Nanobody variants against a Caulifigura coniformis carboxypeptidase regulatory-like domain

The target was the carboxypeptidase regulatory-like domain-containing protein from Caulifigura coniformis.

Target sequence: MCELMRNLATKLVAMGMASFLLASGCSGAADEAPAVLVPATGVVKLKGQPLSGVSVSFIPDYDTKGTGGFAATDSEGKFAVKHQSGKDGIEPGRYRIVLSRMMKSDGSPIPSGESAMDHGGVETIPLKYTSPTTTPLQPNCTDKSEPMILELQGK

Starting nanobody, numbered sequentially rather than by an antibody scheme: EVQLVESGGGLVQPGGSLRLSCAASGRTSSIYNMAWFRQAPGQEREFVAGIFWRDGYTLYADSVRGRFTNSRDNSKNTLYLQMNSLRAEDTAVYYCAASTNFIIAGVYYDEEFDYWGQGTLVTVSS

Structure prediction before any mutation:
């Protein structure tokens, strides 16, 4: 029963607090030993200027394991991608980088926790970078990757 | 409002195939992302496959990559999941989900999805 309970109780441990941690993903991440993660960091610039508040999504190419990672650029335009496990980095492999920076039409930021749609939000990133099918940003991330310089070109 | 209706679940032997459908109706022009999730008895609901709805880019959980194919038919506002080489561990209730917000990361948590279907049962058994 203890061995069966450990195996079936991984399913039935839903009755305990550990089961919810496993179900919430934190404990599940421990059960699915995390992949070796590699750094995915850099800076976003448009017309040579660092851009803050840019959403940065690393979308896996077909053969890359996992579901990728995300970051937002800081006041210096720098980003460091977070894995869904909460750790820095992503699975090694090829990615498509998708960017977004929604702003009010006057160029001011959308208030935190509010919808861009409710504020008439405008995408300020050149549109080719906003879709995984059009983005030219397709790095191969490895354990030897250097910080990236994502120099965006205008329309 | 978006409504999602799944169909195509059933009983199949290991190694077999099924095709799930998810018909979307209502304000479908507001959909940014759609996905399939599944939940086996006693398990947390888990991501299976996702699609960026407007451009058709797809991604998959590691456990199904190479066996499942996510696709769409824009003229019918329908998402499909072709499931091949089915295994006993694929047994679950499969849910279609839609988000009207842009999902920033390639990370698909079920909290990011606003609309859910009722689910369709897939059983893989000898």
């Amino acid at each position: 029963m203890c061995e069966l309970m450990r195996n079936l109780a991984t399913k039935l441990v839903a009755m305990g607090m550990a089961s919810f941690l496993l179900a919430s993903g934190c404990s599940g991440a421990a059960d699915e030993a995390p992949a070796v993660l590699v750094p995915a960091t850099g800076v976003v610039k448009l017309k040579g200027q660092p851009l803050s508040g840019v959403s940065v999504s690393f979308i896996p190419d077909y053969d890359t394991k996992g579901t990728g990672g995300f970051a937002a650029t800081d006041s210096e335009g720098k980003f460091a991608v977070k894995h869904q496990s909460g750790k820095d980095g992503i699975e090694p492999g090829r990615y498509r980088i998708v960017l977004s920076r929604m702003m009010k039409s006057d160029g001011s930021p959308i208030p935190s926790g509010e919808s861009a749609m409710d504020h008439g939000g405008v995408e300020t990133i050149p549109l080719k970078y906003t879709s995984p099918t059009t983005t030219p940003l397709q790095p191969n991330c490895t354990d030897k990757s250097e910080p990236m310089i994502l120099e965006l070109q205008g329309k | 409002e978006v409504q999602l209706v799944e169909s195509g679940g059933g009983l199949v032997q290991p190694g077999g195939s099924l095709r799930l459908s998810c018909a979307a109706s209502g304000r479908t022009s507001s959909i940014y992302n759609m996905a399939w999730f599944r939940q086996a008895p006693g398990q947390e609901r888990e991501f299976v496959a996702g699609i960026f709805w407007r451009d058709g880019y797809t991604l998959y959980a590691d456990s199904v990559r190479g066996r499942f194919t996510n696709s769409r038919d824009n003229s019918k506002n329908t998402l499909y999941l072709q499931m091949n080489s089915l295994r006993a561990e694929d047994t679950a209730v499969y849910y279609c989900a839609a988000s009207t917000n842009f999902i920033i990361a390639g990370v698909y948590y079920d909290e990011e999805f606003d609309y859910w279907g009722q689910g369709t049962l897939v059983t893989v058994s000898s």

No experiment stands behind the structures or binding outcomes below; all are predictions.

The first variant carried Y57E in the binder's CDR2. The predicted outcome was a large loss of affinity against the template, meaning the best design so far, here the starting nanobody. Y57 had packed against target I59, R96, P132 and T133 and hydrogen bonded to the backbone of target P60. With glutamate, the complex could not be modelled reliably. A charged side chain probably could not stand in for the broad ring and its hydroxyl donor.

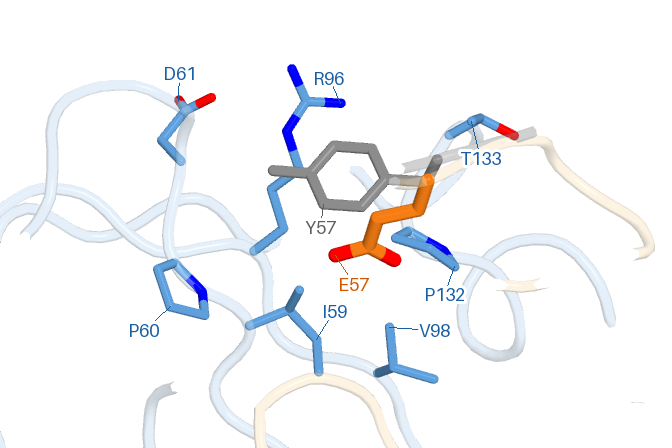
Y57E laid onto the template's pose near target I59, P60, R96 and P132, with the old side chain gray, the new one orange and target residues blue. The close-ups each come from a single predicted structure, whose polar contacts are dashed; the discussion ignores those that don't recur across predictions.

Where D55L in CDR2 was combined with F102T, G106Y and Y109L in CDR3, predicted affinity fell sharply. D55 had hydrogen bonded to target S131, and Y109 to the backbone of target Q84, while F102 and G106 had only grazed the surface. The variant had no dependable pose. Neither leucine could supply those side-chain bonds, but no single replacement could be blamed.

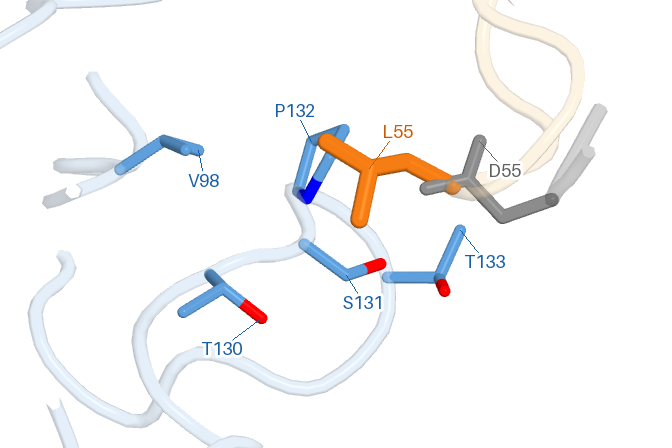
D55L laid onto the template's pose beside target S131, P132 and T133.

With I104L in CDR3, predicted binding held steady versus the template. Isoleucine had rested on target S55, whereas leucine lay against target F70. The pose shifted, and binder framework residue R65 lost its hydrogen bond to the backbone of target T64. One packing contact seemed to substitute for another, and the replacement was not kept.

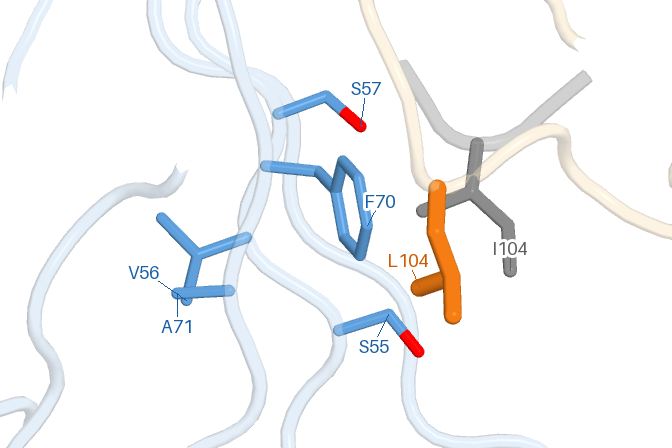
I104L with target S55, S57 and F70.

G106Y in CDR3 made no appreciable difference to predicted complex formation. Glycine had brushed target T67 and G69, and tyrosine found no lasting partner. The binder moved, again giving up the bond from its R65 to target T64. The ring was apparently accommodated without contributing, and the template stayed as it was.

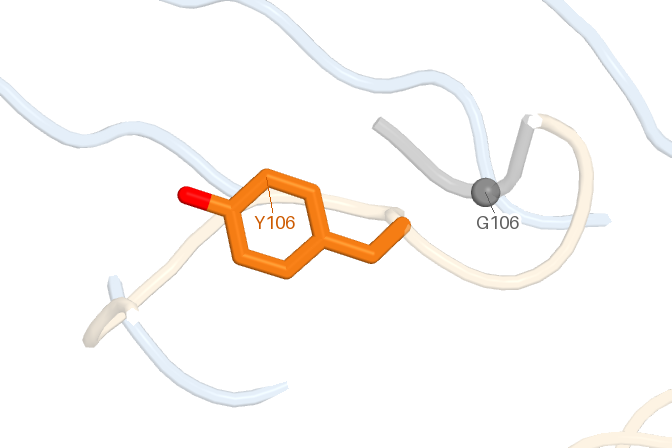
G106Y with the old binder laid onto the new pose and no target residue near enough to draw.

The next variant carried Y108A in CDR3. The predicted outcome was a gain of affinity. Tyrosine had made no stable target contact, but alanine settled against target T67 in a shifted pose, although binder R65 lost a hydrogen bond to the backbone of target G66. Removing the bulky ring may have let the loop seat more closely. This variant became the template.

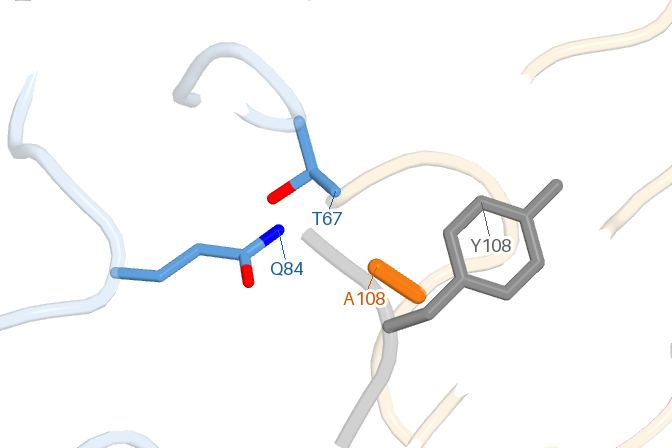
Y108A with target T67 and Q84.

Where Y57Q was made in CDR2 of the new template, predicted affinity dropped steeply. The tyrosine's packing around target I59 and P132 gave way to a complex that could not be placed with confidence. Glutamine is neutral and can donate hydrogen bonds, so charge alone was unlikely to explain the earlier result with glutamate.

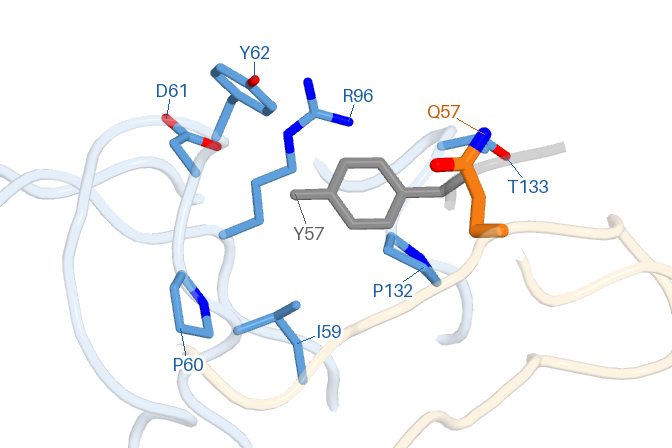
Y57Q with target I59, P60, R96 and P132.

With Y57N, predicted binding deteriorated greatly versus the template, and again no trustworthy pose emerged. Asparagine is shorter still, and presumably could neither cover the patch that tyrosine had occupied nor reproduce its bond to the backbone of target P60.

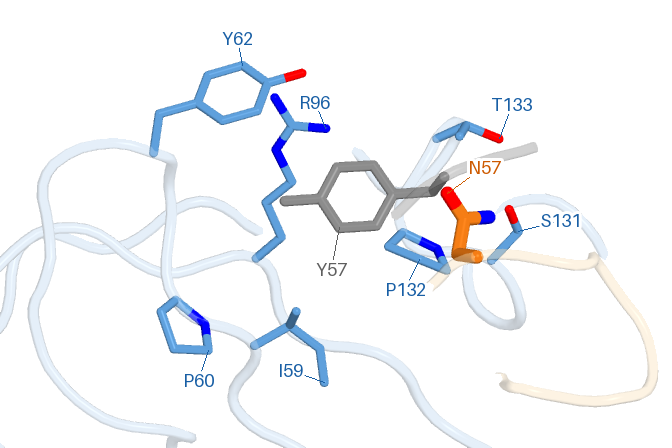
Y57N with target I59, P60, R96 and P132.

For F52L in CDR2, the predicted consequence for complex formation was a loss. Phenylalanine had spanned target I59 and P132, while leucine reached only the proline. As the pose shifted, binder D55 lost its hydrogen bond to target T133, binder Y57 its packing on that residue, and binder F102 its packing on target V98. A new contact between binder Y32 and target M117 did not compensate. The ring probably both filled this hydrophobic patch and helped position its neighbours.

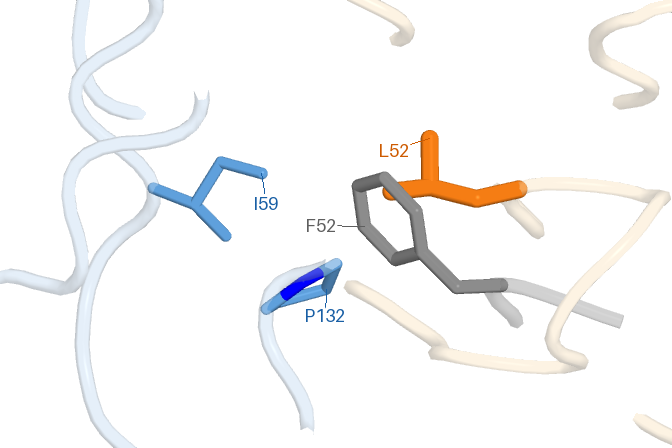
F52L with target I59 and P132.

Another variant carried G106A in CDR3. The predicted outcome was essentially no change in affinity. Glycine had lightly touched target S57, and alanine held no steady contact. Binder F102 came off target V98, and binder I104 lost its packing on target S55 and its backbone hydrogen bond to target S57. The contacts did not explain why these losses cost so little. The template kept glycine.

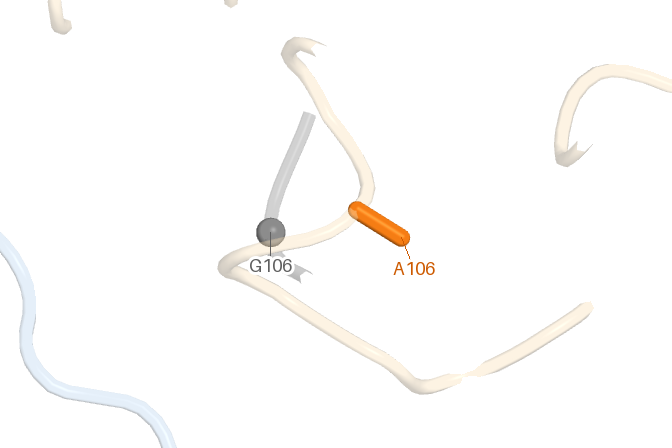
G106A with the old binder laid onto the new pose and no target residue within drawing range.

Where Y57M in CDR2 was made together with T100A, I104L and Y109A in CDR3, predicted affinity fell far below the template's. Besides Y57, the set replaced residues that had grazed target M117 (T100), contacted target S55, S57 and F70 (I104), and leaned on target Q84 (Y109). No reliable pose remained. The single replacements of Y57 made its removal the likeliest cause, though this variant did not isolate it.

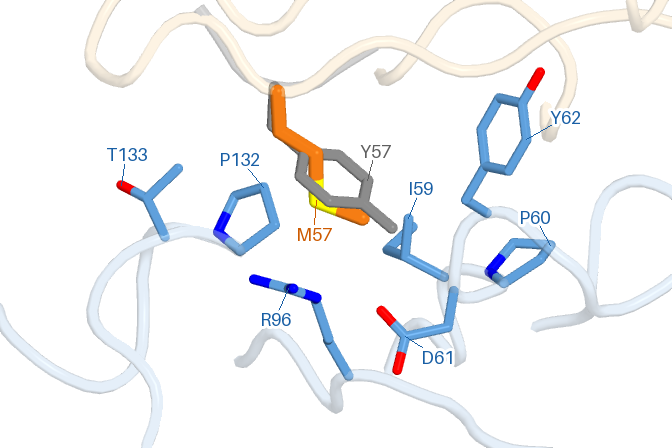
Y57M laid onto the template's pose near target I59, P60, R96 and P132.

With I104H in CDR3, predicted binding stayed level with the template. Histidine preserved the packing on target S55 and F70 and the backbone hydrogen bond to target S57, and added a hydrogen bond to target S55. Elsewhere, binder R65 lost both its packing and its hydrogen bond with target Y62. The gain and losses may have cancelled, and the replacement was not carried forward.

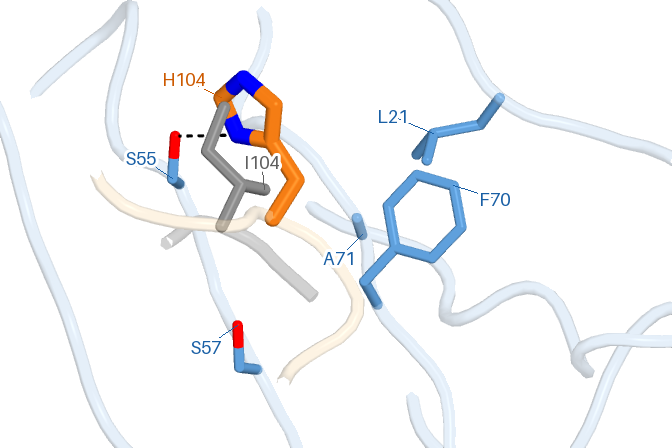
I104H with target S55, S57 and F70.

For N101G, I104P, A108F and E111G, all in CDR3, the joint consequence was a loss in predicted binding. G101 lacked the asparagine's hydrogen bond to target S115. P104 still met target F70 but left target S55 and, having no backbone NH, could not donate a hydrogen bond; the backbone bond to target S57 disappeared. F108 lost alanine's contact with target T67, and position 111 had no steady contact either way. In the shifted pose the binder gained contacts with target I59, G66 and T67 but lost others with target Y62 and T133. The missing hydrogen bonds plausibly contributed, though their effects could not be separated.

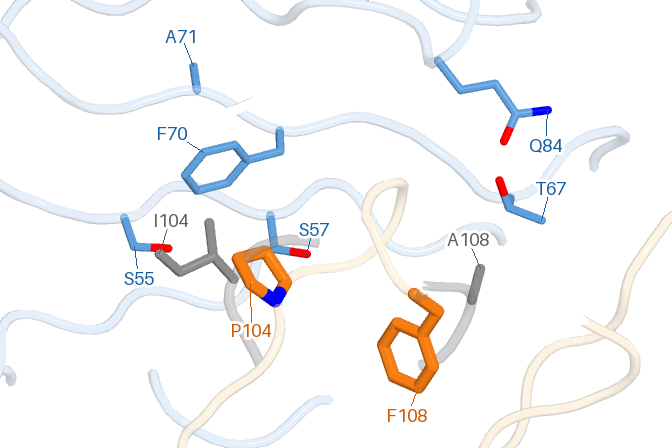
I104P and A108F with target S55, S57, T67, F70 and Q84.

A further variant combined Y57L in CDR2 with F102Q, A108H and Y109L in CDR3. The predicted outcome was a large loss of affinity. In the template, F102 had packed against target V98 and S100, A108 against target T67, and Y109 against target Q84. The variant gave no credible complex to compare. The result fitted a need for tyrosine at binder position 57, but the other replacements could also have mattered.

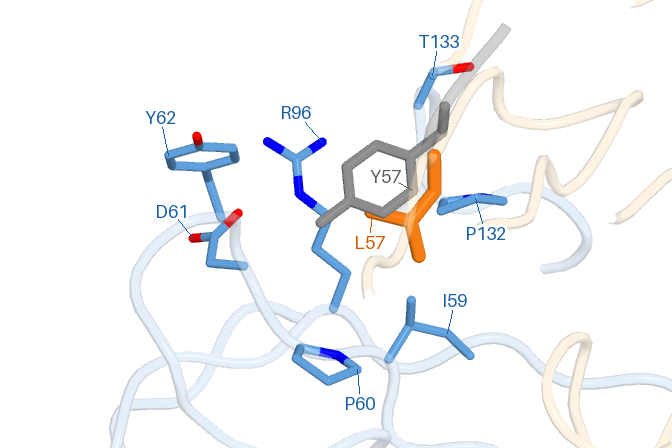
Y57L laid onto the template's pose near target I59, P60, R96 and P132.

Where D55I in CDR2 accompanied I104E, Y109F and E111D in CDR3, predicted affinity declined steeply, and the binder could not be placed reliably. D55 had hydrogen bonded to target S131 and T133, which an isoleucine side chain cannot do. Glutamate put a charge where I104 had met target F70. Y109 had rested on target Q84, while E111 had no steady partner. Either of the first two changes could have been costly, but neither was tested alone.

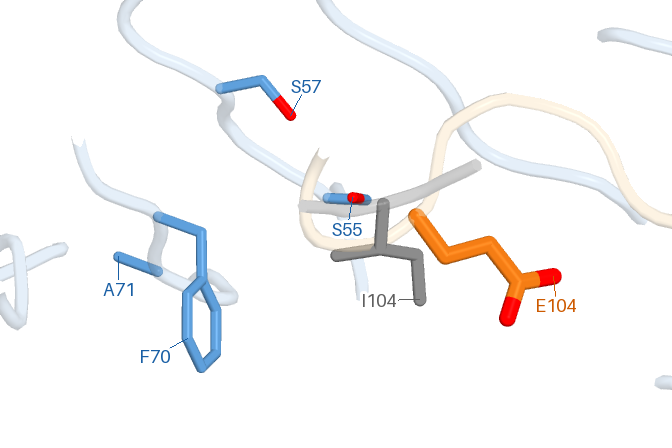
I104E with target S55, S57 and F70.

With D55S in CDR2 and Y109N, D110P and E112T in CDR3, predicted binding improved over the template. The new serine touched target T133 but lacked aspartate's hydrogen bonds, and N109 gave up the contact with target Q84. Binder positions 110 and 112 had no steady contacts before or after. As the pose shifted, binder F102 traded target V98 for target M102, binder V107 gained target I59, and binder R65 left target Y62. The replaced residues' own contacts did not explain the gain, which may have come from repositioned hydrophobic side chains in CDR3. All four replacements entered the template together.

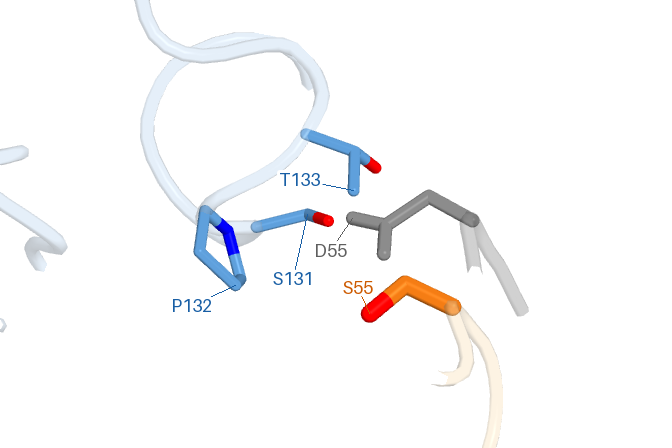
D55S with target S131, P132 and T133.

For A108Y, which restored the original CDR3 residue, the predicted consequence for complex formation was a large loss. Alanine had packed on target T67 and made a backbone hydrogen bond to target Q84. Tyrosine touched both residues but lacked that bond, and binder V107 came away from target I59 as the pose moved. As with Y108A, the inference was that bulk here kept the loop from seating well. Alanine was retained.

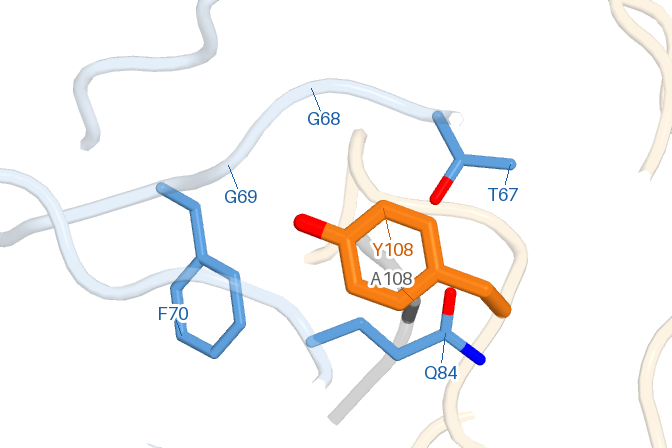
A108Y with target T67, F70 and Q84.

The best design overall carried D55S, Y108A, Y109N, D110P and E112T. It was predicted to bind far better than the starting nanobody, with a confidently modelled interface.

Final sequence: EVQLVESGGGLVQPGGSLRLSCAASGRTSSIYNMAWFRQAPGQEREFVAGIFWRSGYTLYADSVRGRFTNSRDNSKNTLYLQMNSLRAEDTAVYYCAASTNFIIAGVANPETFDYWGQGTLVTVSS

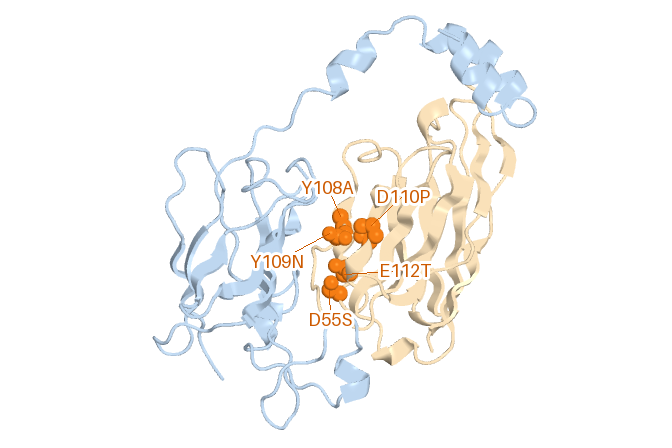
The whole final complex, with the target pale blue, the binder pale orange and side chains that differ from the start as orange spheres.

The predictions favored an aromatic pair in CDR2, F52 and Y57, over target I59 and P132, with the tyrosine also bonding to the backbone of target P60. In CDR3 they favored a small alanine at 108, beside target T67 and Q84. The best design also set hydrophobic F102, I103 and V107 against target M102, F70 and I59 respectively, and polar N101 against the backbone of target E114 and A116. Binder R27 formed a salt bridge with target D118, and framework F47, D62 and R65 met target K65 to T67, though none of these supporting residues was tested singly.

Binder position 104 tolerated leucine or histidine, and 106 alanine or tyrosine, without predicted benefit. Serine at binder position 55 was favored only as part of a set with N109, P110 and T112, while leucine and isoleucine there appeared only in sets that fared much worse. The changes to avoid, by these predictions, were trading Y57 for any of the non-aromatic residues tried, reducing F52 to leucine, and placing a bulky ring at 108.